# Designing a nanobody against a PadR domain protein

The target is transcription regulator PadR N-terminal domain-containing protein, from unclassified Candidatus Heimdallarchaeota.

Target sequence: MSIDSLLPKWTTEFKKGYSKPLILFALAKVEKSYAYLLTKKILELTKGEISIAGSNIYPMLAKLEEDNLIASQLDESDRKFYLLTQKGKEFLGKLEIEIQKFNSSMHEIINPNQSHGDM

Starting nanobody, numbered sequentially like the target: QVQLQESGGGLVQAGGSLRLSCTVSGRTFSLTNVGWFRQAAGKGREFVAAMNTVIDKTYHTDSVKGRFTISKDSAKNTMYLQMNSLKPEDTAVYYCAHTRRSKNLDSPERYDNWGQGTQVTVSS

A model of the two together, with the target as the first chain:
Amino acid sequence: MSIDSLLPKWTTEFKKGYSKPLILFALAKVEKSYAYLLTKKILELTKGEISIAGSNIYPMLAKLEEDNLIASQLDESDRKFYLLTQKGKEFLGKLEIEIQKFNSSMHEIINPNQSHGDM
Amino acid sequence: QVQLQESGGGLVQAGGSLRLSCTVSGRTFSLTNVGWFRQAAGKGREFVAAMNTVIDKTYHTDSVKGRFTISKDSAKNTMYLQMNSLKPEDTAVYYCAHTRRSKNLDSPERYDNWGQGTQVTVSS
């Protein structure tokens, strides 16, 4: 298998880990949303890097609701919308810290610090 | 799938207080809306109070504003109706009910699951 064939498979795989966090971040920015608008917002926020298919977002929403990180309610027309719970807001704040720690570690692996004494 | 159980009813003198509890079992209580309704003998179910438990917004019918307070304890999956300054006209069977709907919470037809009811009797 060529590099051009391997690279998309590997990048697709590691991006999947961000799908649920991105749902939470999107809901934090918009307060409440229908599922189809969340897929659009995530694509916008990631500048096209992460696209969640409509068929894939519903199992993710179901799991997040099962964990009480989000809730669904019905609007005036009985259309389902989603919003963060209080637990979800608190969880997202802690998750941000964990993501930042991981990103710092990955940055140091990719770009080892070689600078000393320049300051 | 969602089950509700009321408790805390009883006999009380006018001007007294009672606290009703509604314990909700099932996986959706803390994510949904709960309402309290009452039914006096020979009458339909009347809206008393409701809470959108996700945003902590509360609603009360005019006749109970300032006297009744709805609250929640999410750790115990329990809703409360604190009833102060009770009057004989508050005598009824009190029901708690559950809905995923966010609008028209004063309408009993919008609710999906109901408790068995608890009797409140206010003597003069």
């Amino acid at each position: 298998m060529s590099i051009d064939s391997l690279l998309p498979k590997w990048t697709t795989e590691f991006k999947k880990g961000y799908s649920k966090p991105l749902i939470l971040f999107a809901l934090a920015k918009v307060e409440k949303s229908y599922a189809y608008l969340l897929t659009k917002k995530i694509l916008e926020l990631t500048k096209g890097e992460i696209s969640i298919a409509g068929s894939n977002i519903y199992p993710m929403l179901a799991k997040l609701e099962e964990d009480n990180l989000i809730a669904s309610q019905l609007d005036e027309s009985d259309r389902k919308f989603y919003l963060l719970t209080q637990k979800g807001k608190e969880f997202l704040g802690k998750l941000e810290i964990e993501i930042q720690k991981f990103n710092s570690s990955m940055h140091e692996i990719i770009n080892p610090n070689q600078s000393h004494g320049d300051m | 799938q969602v089950q509700l159980q009321e408790s805390g009813g009883g006999l009380v003198q006018a001007g007294g207080s009672l606290r009703l509890s509604c314990t909700v079992s099932g996986r959706t209580f803390s994510l949904t809306n709960v309402g309290w309704f009452r039914q006096a003998a020979g009458k339909g179910r009347e809206f008393v109070a409701a809470m959108n438990t996700v945003i902590d917004k509360t609603y009360h019918t005019d006749s109970v504003k300032g006297r009744f307070t709805i609250s929640k304890d999410s750790a115990k999956n329990t809703m409360y109706l604190q009833m102060n300054s009770l009057k004989p006209e508050d005598t009824a069977v009190y029901y708690c009910a559950h809905t995923r709907r966010s609008k028209n919470l004063d309408s009993p037809e919008r609710y999906d699951n109901w408790g068995q009811g608890t009797q409140v009797t206010v003597s003069s």

All structures and binding effects here come from computed models of the complex, with nothing measured.

## The loops along the target's strand

Q: How would you characterise the impact of the binder substitutions S30N, T32N and S102E on the bound state?

A: It is predicted to be stabilised, and this becomes the baseline. In CDR3, Glu102 keeps serine's backbone-to-backbone hydrogen bond with target Leu74 and its packing on Phe81, and trades the other contacts for a salt bridge to target Lys32. In CDR1, Asn30 and Asn32 touch the target only lightly, Phe29 gains packing on target Glu66, and Asn33 loses its hydrogen bond to target Gln73. The new charge pair may help, but no substitution is isolated.

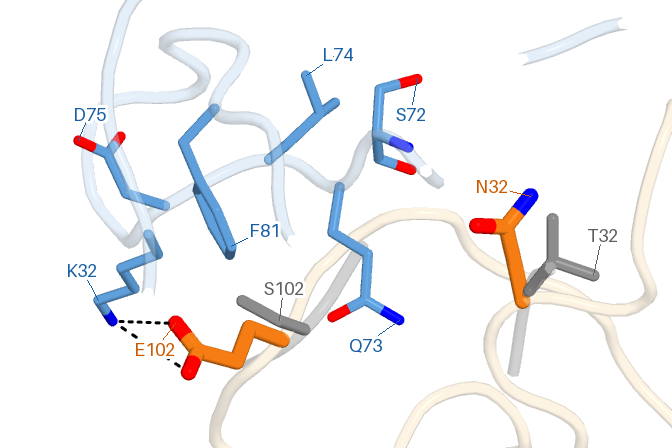
S102E and T32N near target Lys32, Ser72, Gln73 and Leu74, with old side chains gray, new ones orange and target residues blue. The close-ups each come from a single predicted structure, whose polar contacts are dashed; some don't hold up in repeat predictions, and the text doesn't count them.

Q: Should I expect T28I and V54I to leave binding intact, or change it?

A: Change it for the better, the prediction says, so both join the baseline. Position 28 makes no lasting contact either way. In CDR2, Ile54 packs on target Ala71 and Leu83 as valine did, and its extra carbon may fill that nonpolar patch better. Hydrogen bonds also appear from binder Asn30 to target Asn68, and from binder Asn32 to target Gln73 and the Ser72 backbone.

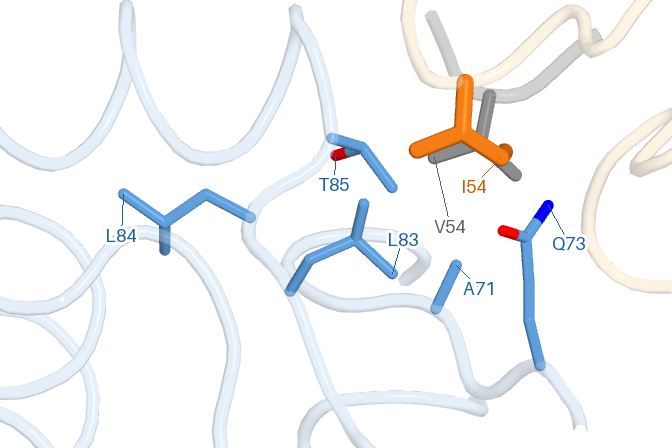
V54I beside target Ala71, Gln73 and Leu83.

Q: How is the thermodynamic favourability of binding affected by N30S, I54V and E102S?

A: It is predicted to go down, and the baseline stands. All three restore starting residues. Ser30 loses the hydrogen bond to target Asn68, Ser102 loses the salt bridge to target Lys32, and Val54 keeps the same partners with less bulk. Shorter reach is a plausible cost, though its share at each position is unknown.

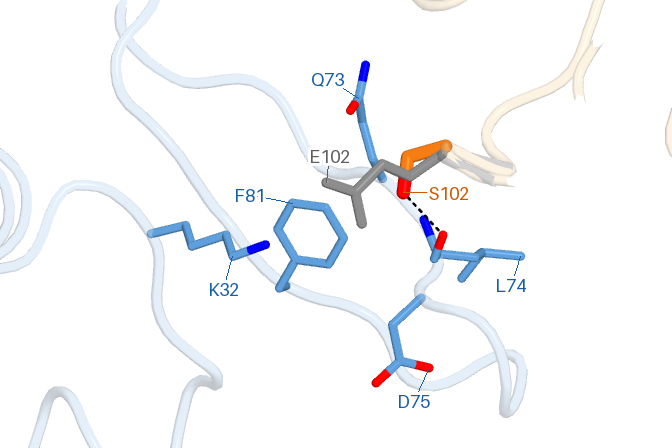
E102S among target Lys32, Gln73, Leu74 and Phe81.

Q: What impact does N33S have on the bound state?

A: The modelled complex is stabilised, and Ser33 enters the baseline. This CDR1 position only grazes target Gln73 before and after, so its own contacts don't explain the gain. Elsewhere, binder Ile54 now packs on target Gln73, while binder Asn104 forms a hydrogen bond and Arg110 a salt bridge with target Glu76. Binder Arg101 stops packing on target Leu74, and binder Arg100 no longer sits near the like-charged target Lys80. The smaller side chain may let the loops settle differently.

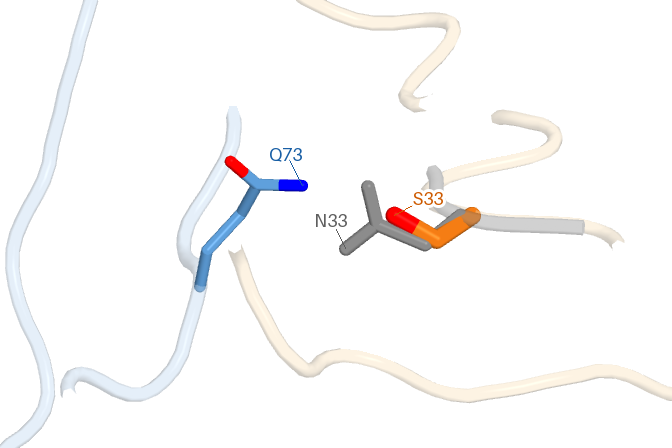
N33S next to target Gln73.

## The acidic edge and the nonpolar patch

Q: Should I expect binding to stay intact with I55V, R101F and R110K?

A: Expect it to change greatly for the worse. The variant has no reliable pose and is dropped. In the baseline, CDR2's Ile55 only brushes target Leu83, whereas CDR3's Arg101 and Arg110 form salt bridges with target Asp78 and Glu76. Phenylalanine cannot pair with an acid, and lysine keeps the charge with less reach, so weakened charge pairing is a likely contributor.

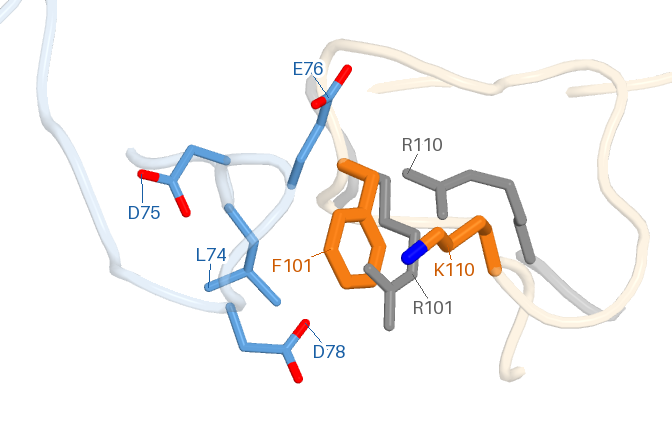
R101F and R110K near target Glu76 and Asp78.

Q: How do F29L, N32D and I54F affect the favourability of binding?

A: Predicted favourability falls steeply, with no trustworthy placement, and the baseline is kept. Leucine replaces the ring lying on target Glu65 and Glu66. Aspartate lacks the amide donor of Asn32, which hydrogen-bonds to target Ser72 and Gln73. Phenylalanine may crowd the spot where Ile54 meets target Ala71 and Leu83. Any of these could be responsible.

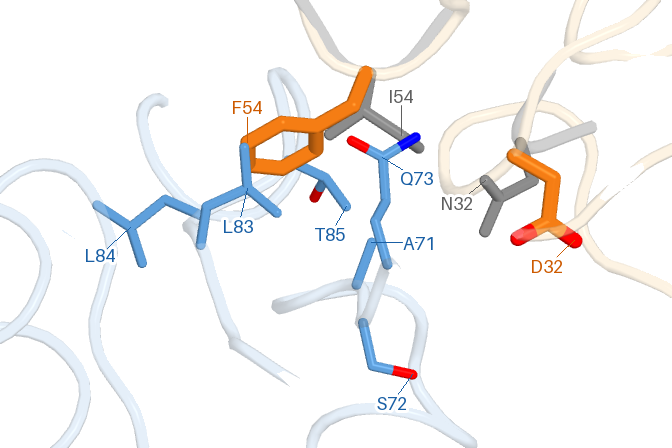
I54F and N32D, overlaid on the baseline pose, near target Ala71, Ser72, Gln73 and Leu83.

Q: How would you describe the bound state after F29Y, I54V and R101Q?

A: It is predicted to be destabilised, so none is adopted. Tyr29 keeps the packing on target Glu65 and Glu66 and adds a backbone hydrogen bond to Asn68. Val54 retains isoleucine's partners. Gln101 packs on target Leu74 but offers Asp78 a hydrogen bond in place of a salt bridge, and binder Arg110 switches from target Glu76 to Asp78. Less positive charge and a smaller residue 54 may both cost something.

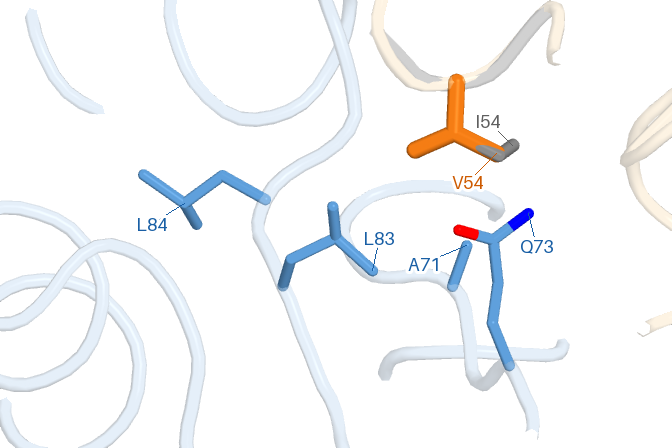
I54V against target Ala71, Gln73 and Leu83.

## The helix and the strand's backbone

Q: Would F29H alone leave binding intact, or change it?

A: It should leave predicted binding about intact, and the baseline keeps Phe29. Histidine packs on the target's helical Glu65 and Glu66 just as phenylalanine does, which suggests that a flat ring serves here even when it is polar.

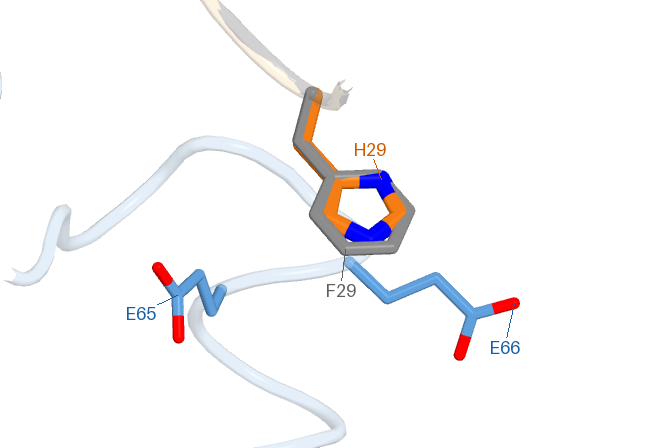
F29H against target Glu65 and Glu66.

Q: What does E102D do to the thermodynamic favourability of binding?

A: It is essentially unaffected in the prediction, and Glu102 stays. The shorter aspartate loses the salt bridge to target Lys32 but keeps the Leu74 backbone bond and Phe81 packing. It also packs on target Gln73, to which binder Ser33 gains a hydrogen bond. The salt bridge therefore seems replaceable.

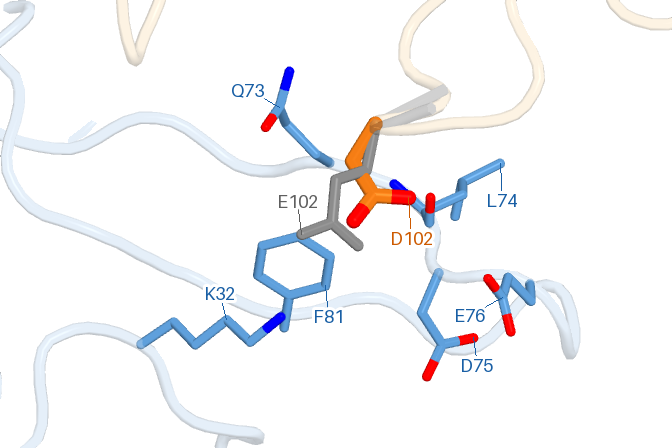
E102D near target Lys32, Gln73, Leu74 and Phe81.

## The polar contacts across the interface

Q: How would you characterise the impact of N30R and N52S on the bound state?

A: The model finds it strongly destabilised, without a credible pose, and the baseline holds. Asn30 had hydrogen-bonded to target Asn68, and CDR2's Asn52 to target Gln73. Arginine may be too long for the first contact and serine too short for the second, but the two effects cannot be separated.

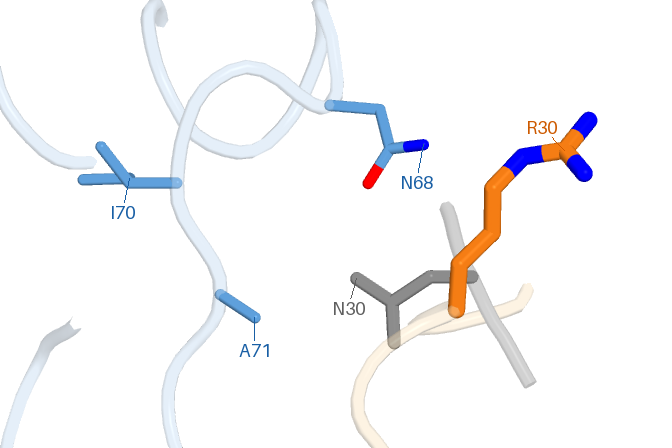
N30R, superimposed on the baseline pose, near target Asn68, Ile70 and Ala71.

Q: Should I expect N30H, N52D and R100L to preserve binding or alter it?

A: Expect a large change for the worse. No dependable complex emerges, so they are discarded. The asparagines facing target Asn68 and Gln73 are again replaced, now by a ring and an acid. Binder Arg100 bonds to target Leu74 through its backbone, which leucine could in principle do too, so that contact offers no clear explanation.

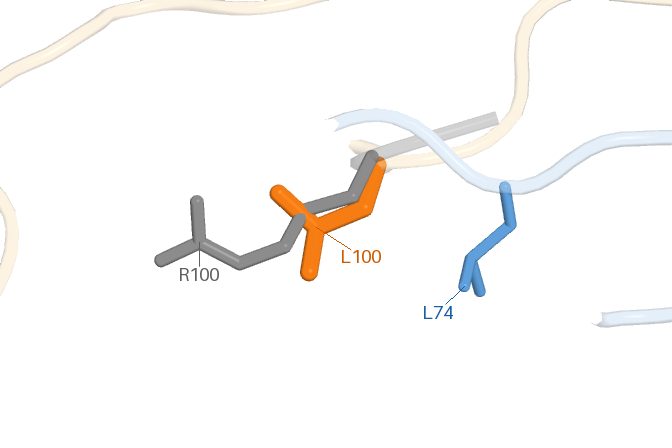
R100L, laid onto the baseline pose, beside target Leu74.

Q: How is the favourability of binding affected by F29W, I55M and R100G?

A: Computed favourability drops sharply, and the baseline is unchanged. Trp29 still packs on target Glu65 and Glu66, Met55 goes from slight contact to packing on target Phe81 and Leu83, and Gly100 keeps the backbone bond to target Leu74. However, the pose shifts, and binder Asn30 and Asn104 lose their hydrogen bonds to target Asn68 and Glu76. Added bulk or glycine's flexibility may upset the fit.

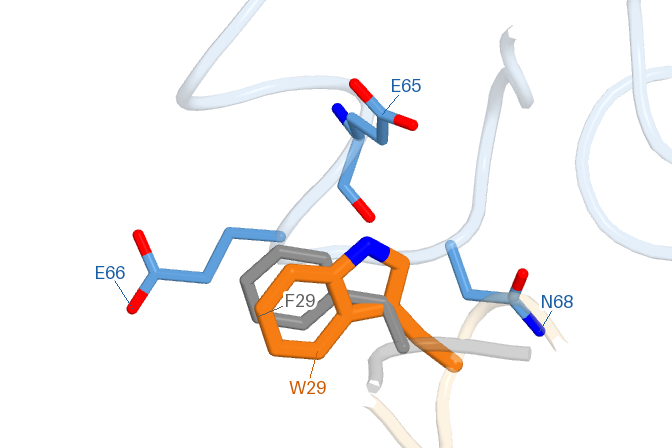
F29W near target Glu65, Glu66 and Asn68.

Q: What is the impact on the bound state of F29H, R101Q and N104H?

A: It is predicted to be greatly destabilised, and the variant is set aside. His29 keeps its helix packing, and His104 keeps the hydrogen bond to target Glu76 while adding packing. Gln101 again reduces the salt bridge with target Asp78 to a hydrogen bond. Binder Arg110 loses target Glu76, and binder Asn30 loses target Asn68. Since F29H alone was neutral, the CDR3 substitutions are the likelier cause.

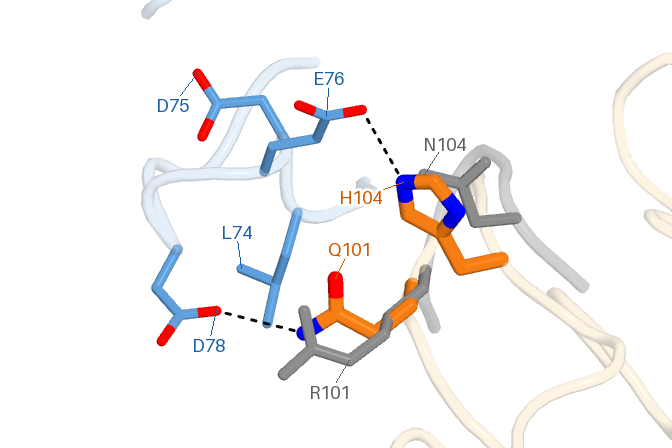
R101Q and N104H near target Leu74, Glu76 and Asp78.

Q: Would N30S, N32T and E102A leave binding intact, or change it?

A: They are predicted to make it far worse, leaving no convincing pose, so the baseline remains. Serine and threonine are shorter than the asparagines that reach target Asn68, Ser72 and Gln73. Alanine cannot pair with target Lys32 and offers Phe81 little surface. The starting design also had Ser30 and Thr32, so the damage probably depends on the combination and its surroundings.

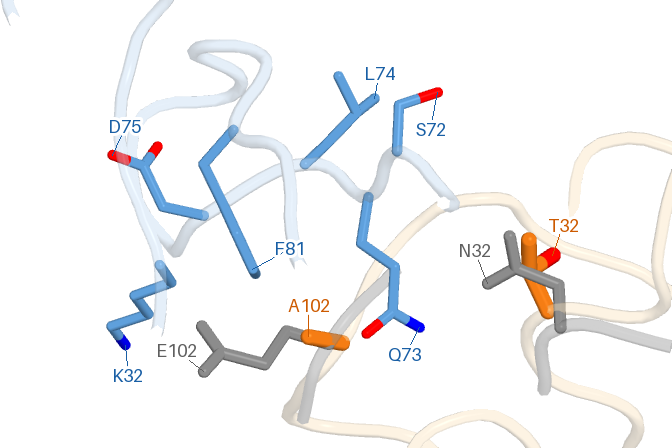
E102A and N32T near target Lys32, Ser72, Gln73 and Phe81.

Q: How does the favourability of binding respond to N30G, N32S and E102P?

A: It falls a long way in the prediction, with the placement uncertain, and nothing is carried forward. Gly30 has no side chain to offer target Asn68, and Ser32 has less reach towards target Ser72 and Gln73. Pro102 removes both the charge facing target Lys32 and the backbone NH, possibly disrupting the pairing with target Leu74.

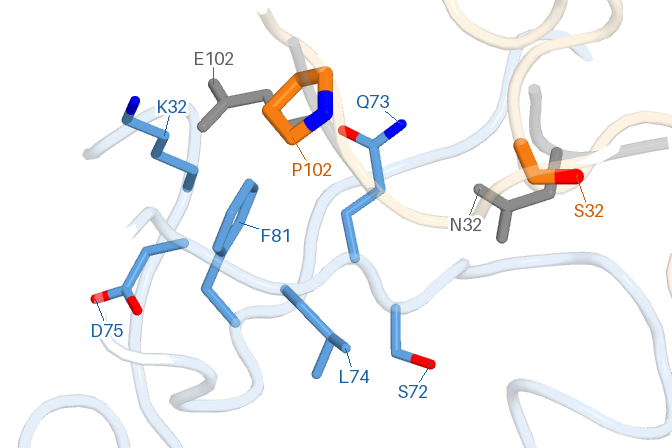
E102P and N32S near target Lys32, Ser72, Gln73 and Leu74.

## What this target wants from a binder

The best design comes from round 4 and carries T28I, S30N, T32N, N33S, V54I and S102E. It has a confidently modelled interface and is predicted to bind far better than the start.

Final sequence: QVQLQESGGGLVQAGGSLRLSCTVSGRIFNLNSVGWFRQAAGKGREFVAAMNTIIDKTYHTDSVKGRFTISKDSAKNTMYLQMNSLKPEDTAVYYCAHTRREKNLDSPERYDNWGQGTQVTVSS

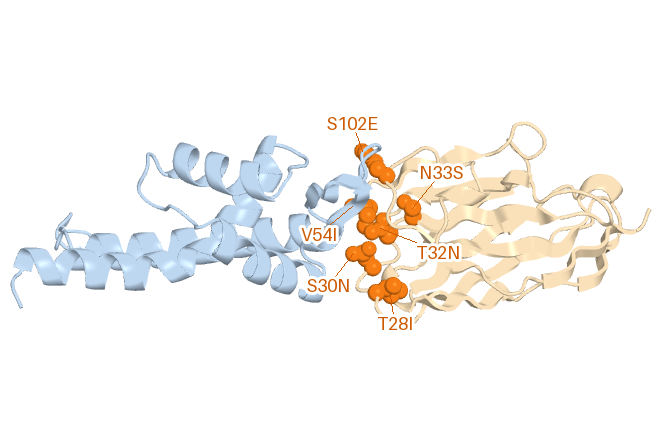
The final complex, with the target pale blue, the binder pale orange and side chains that differ from the start as orange spheres.

The predictions favour asparagines at binder positions 30, 32 and 52, hydrogen-bonding to target Asn68, Ser72 and Gln73, with a small serine at 33. They favour isoleucine at 54 on target Ala71 and Leu83, and phenylalanine or histidine at 29 against the target's helix.

In CDR3, they favour backbone pairing from Arg100 and residue 102 to target Leu74, with either glutamate or aspartate at 102. Binder Arg101, Asn104 and Arg110 complement the target's acidic Asp78 and Glu76.

The models argue against removing the charge at 101, replacing the favoured asparagines or Arg100, and putting an aromatic ring at 54 or proline at 102. These cautions come from combined substitutions, so each is provisional.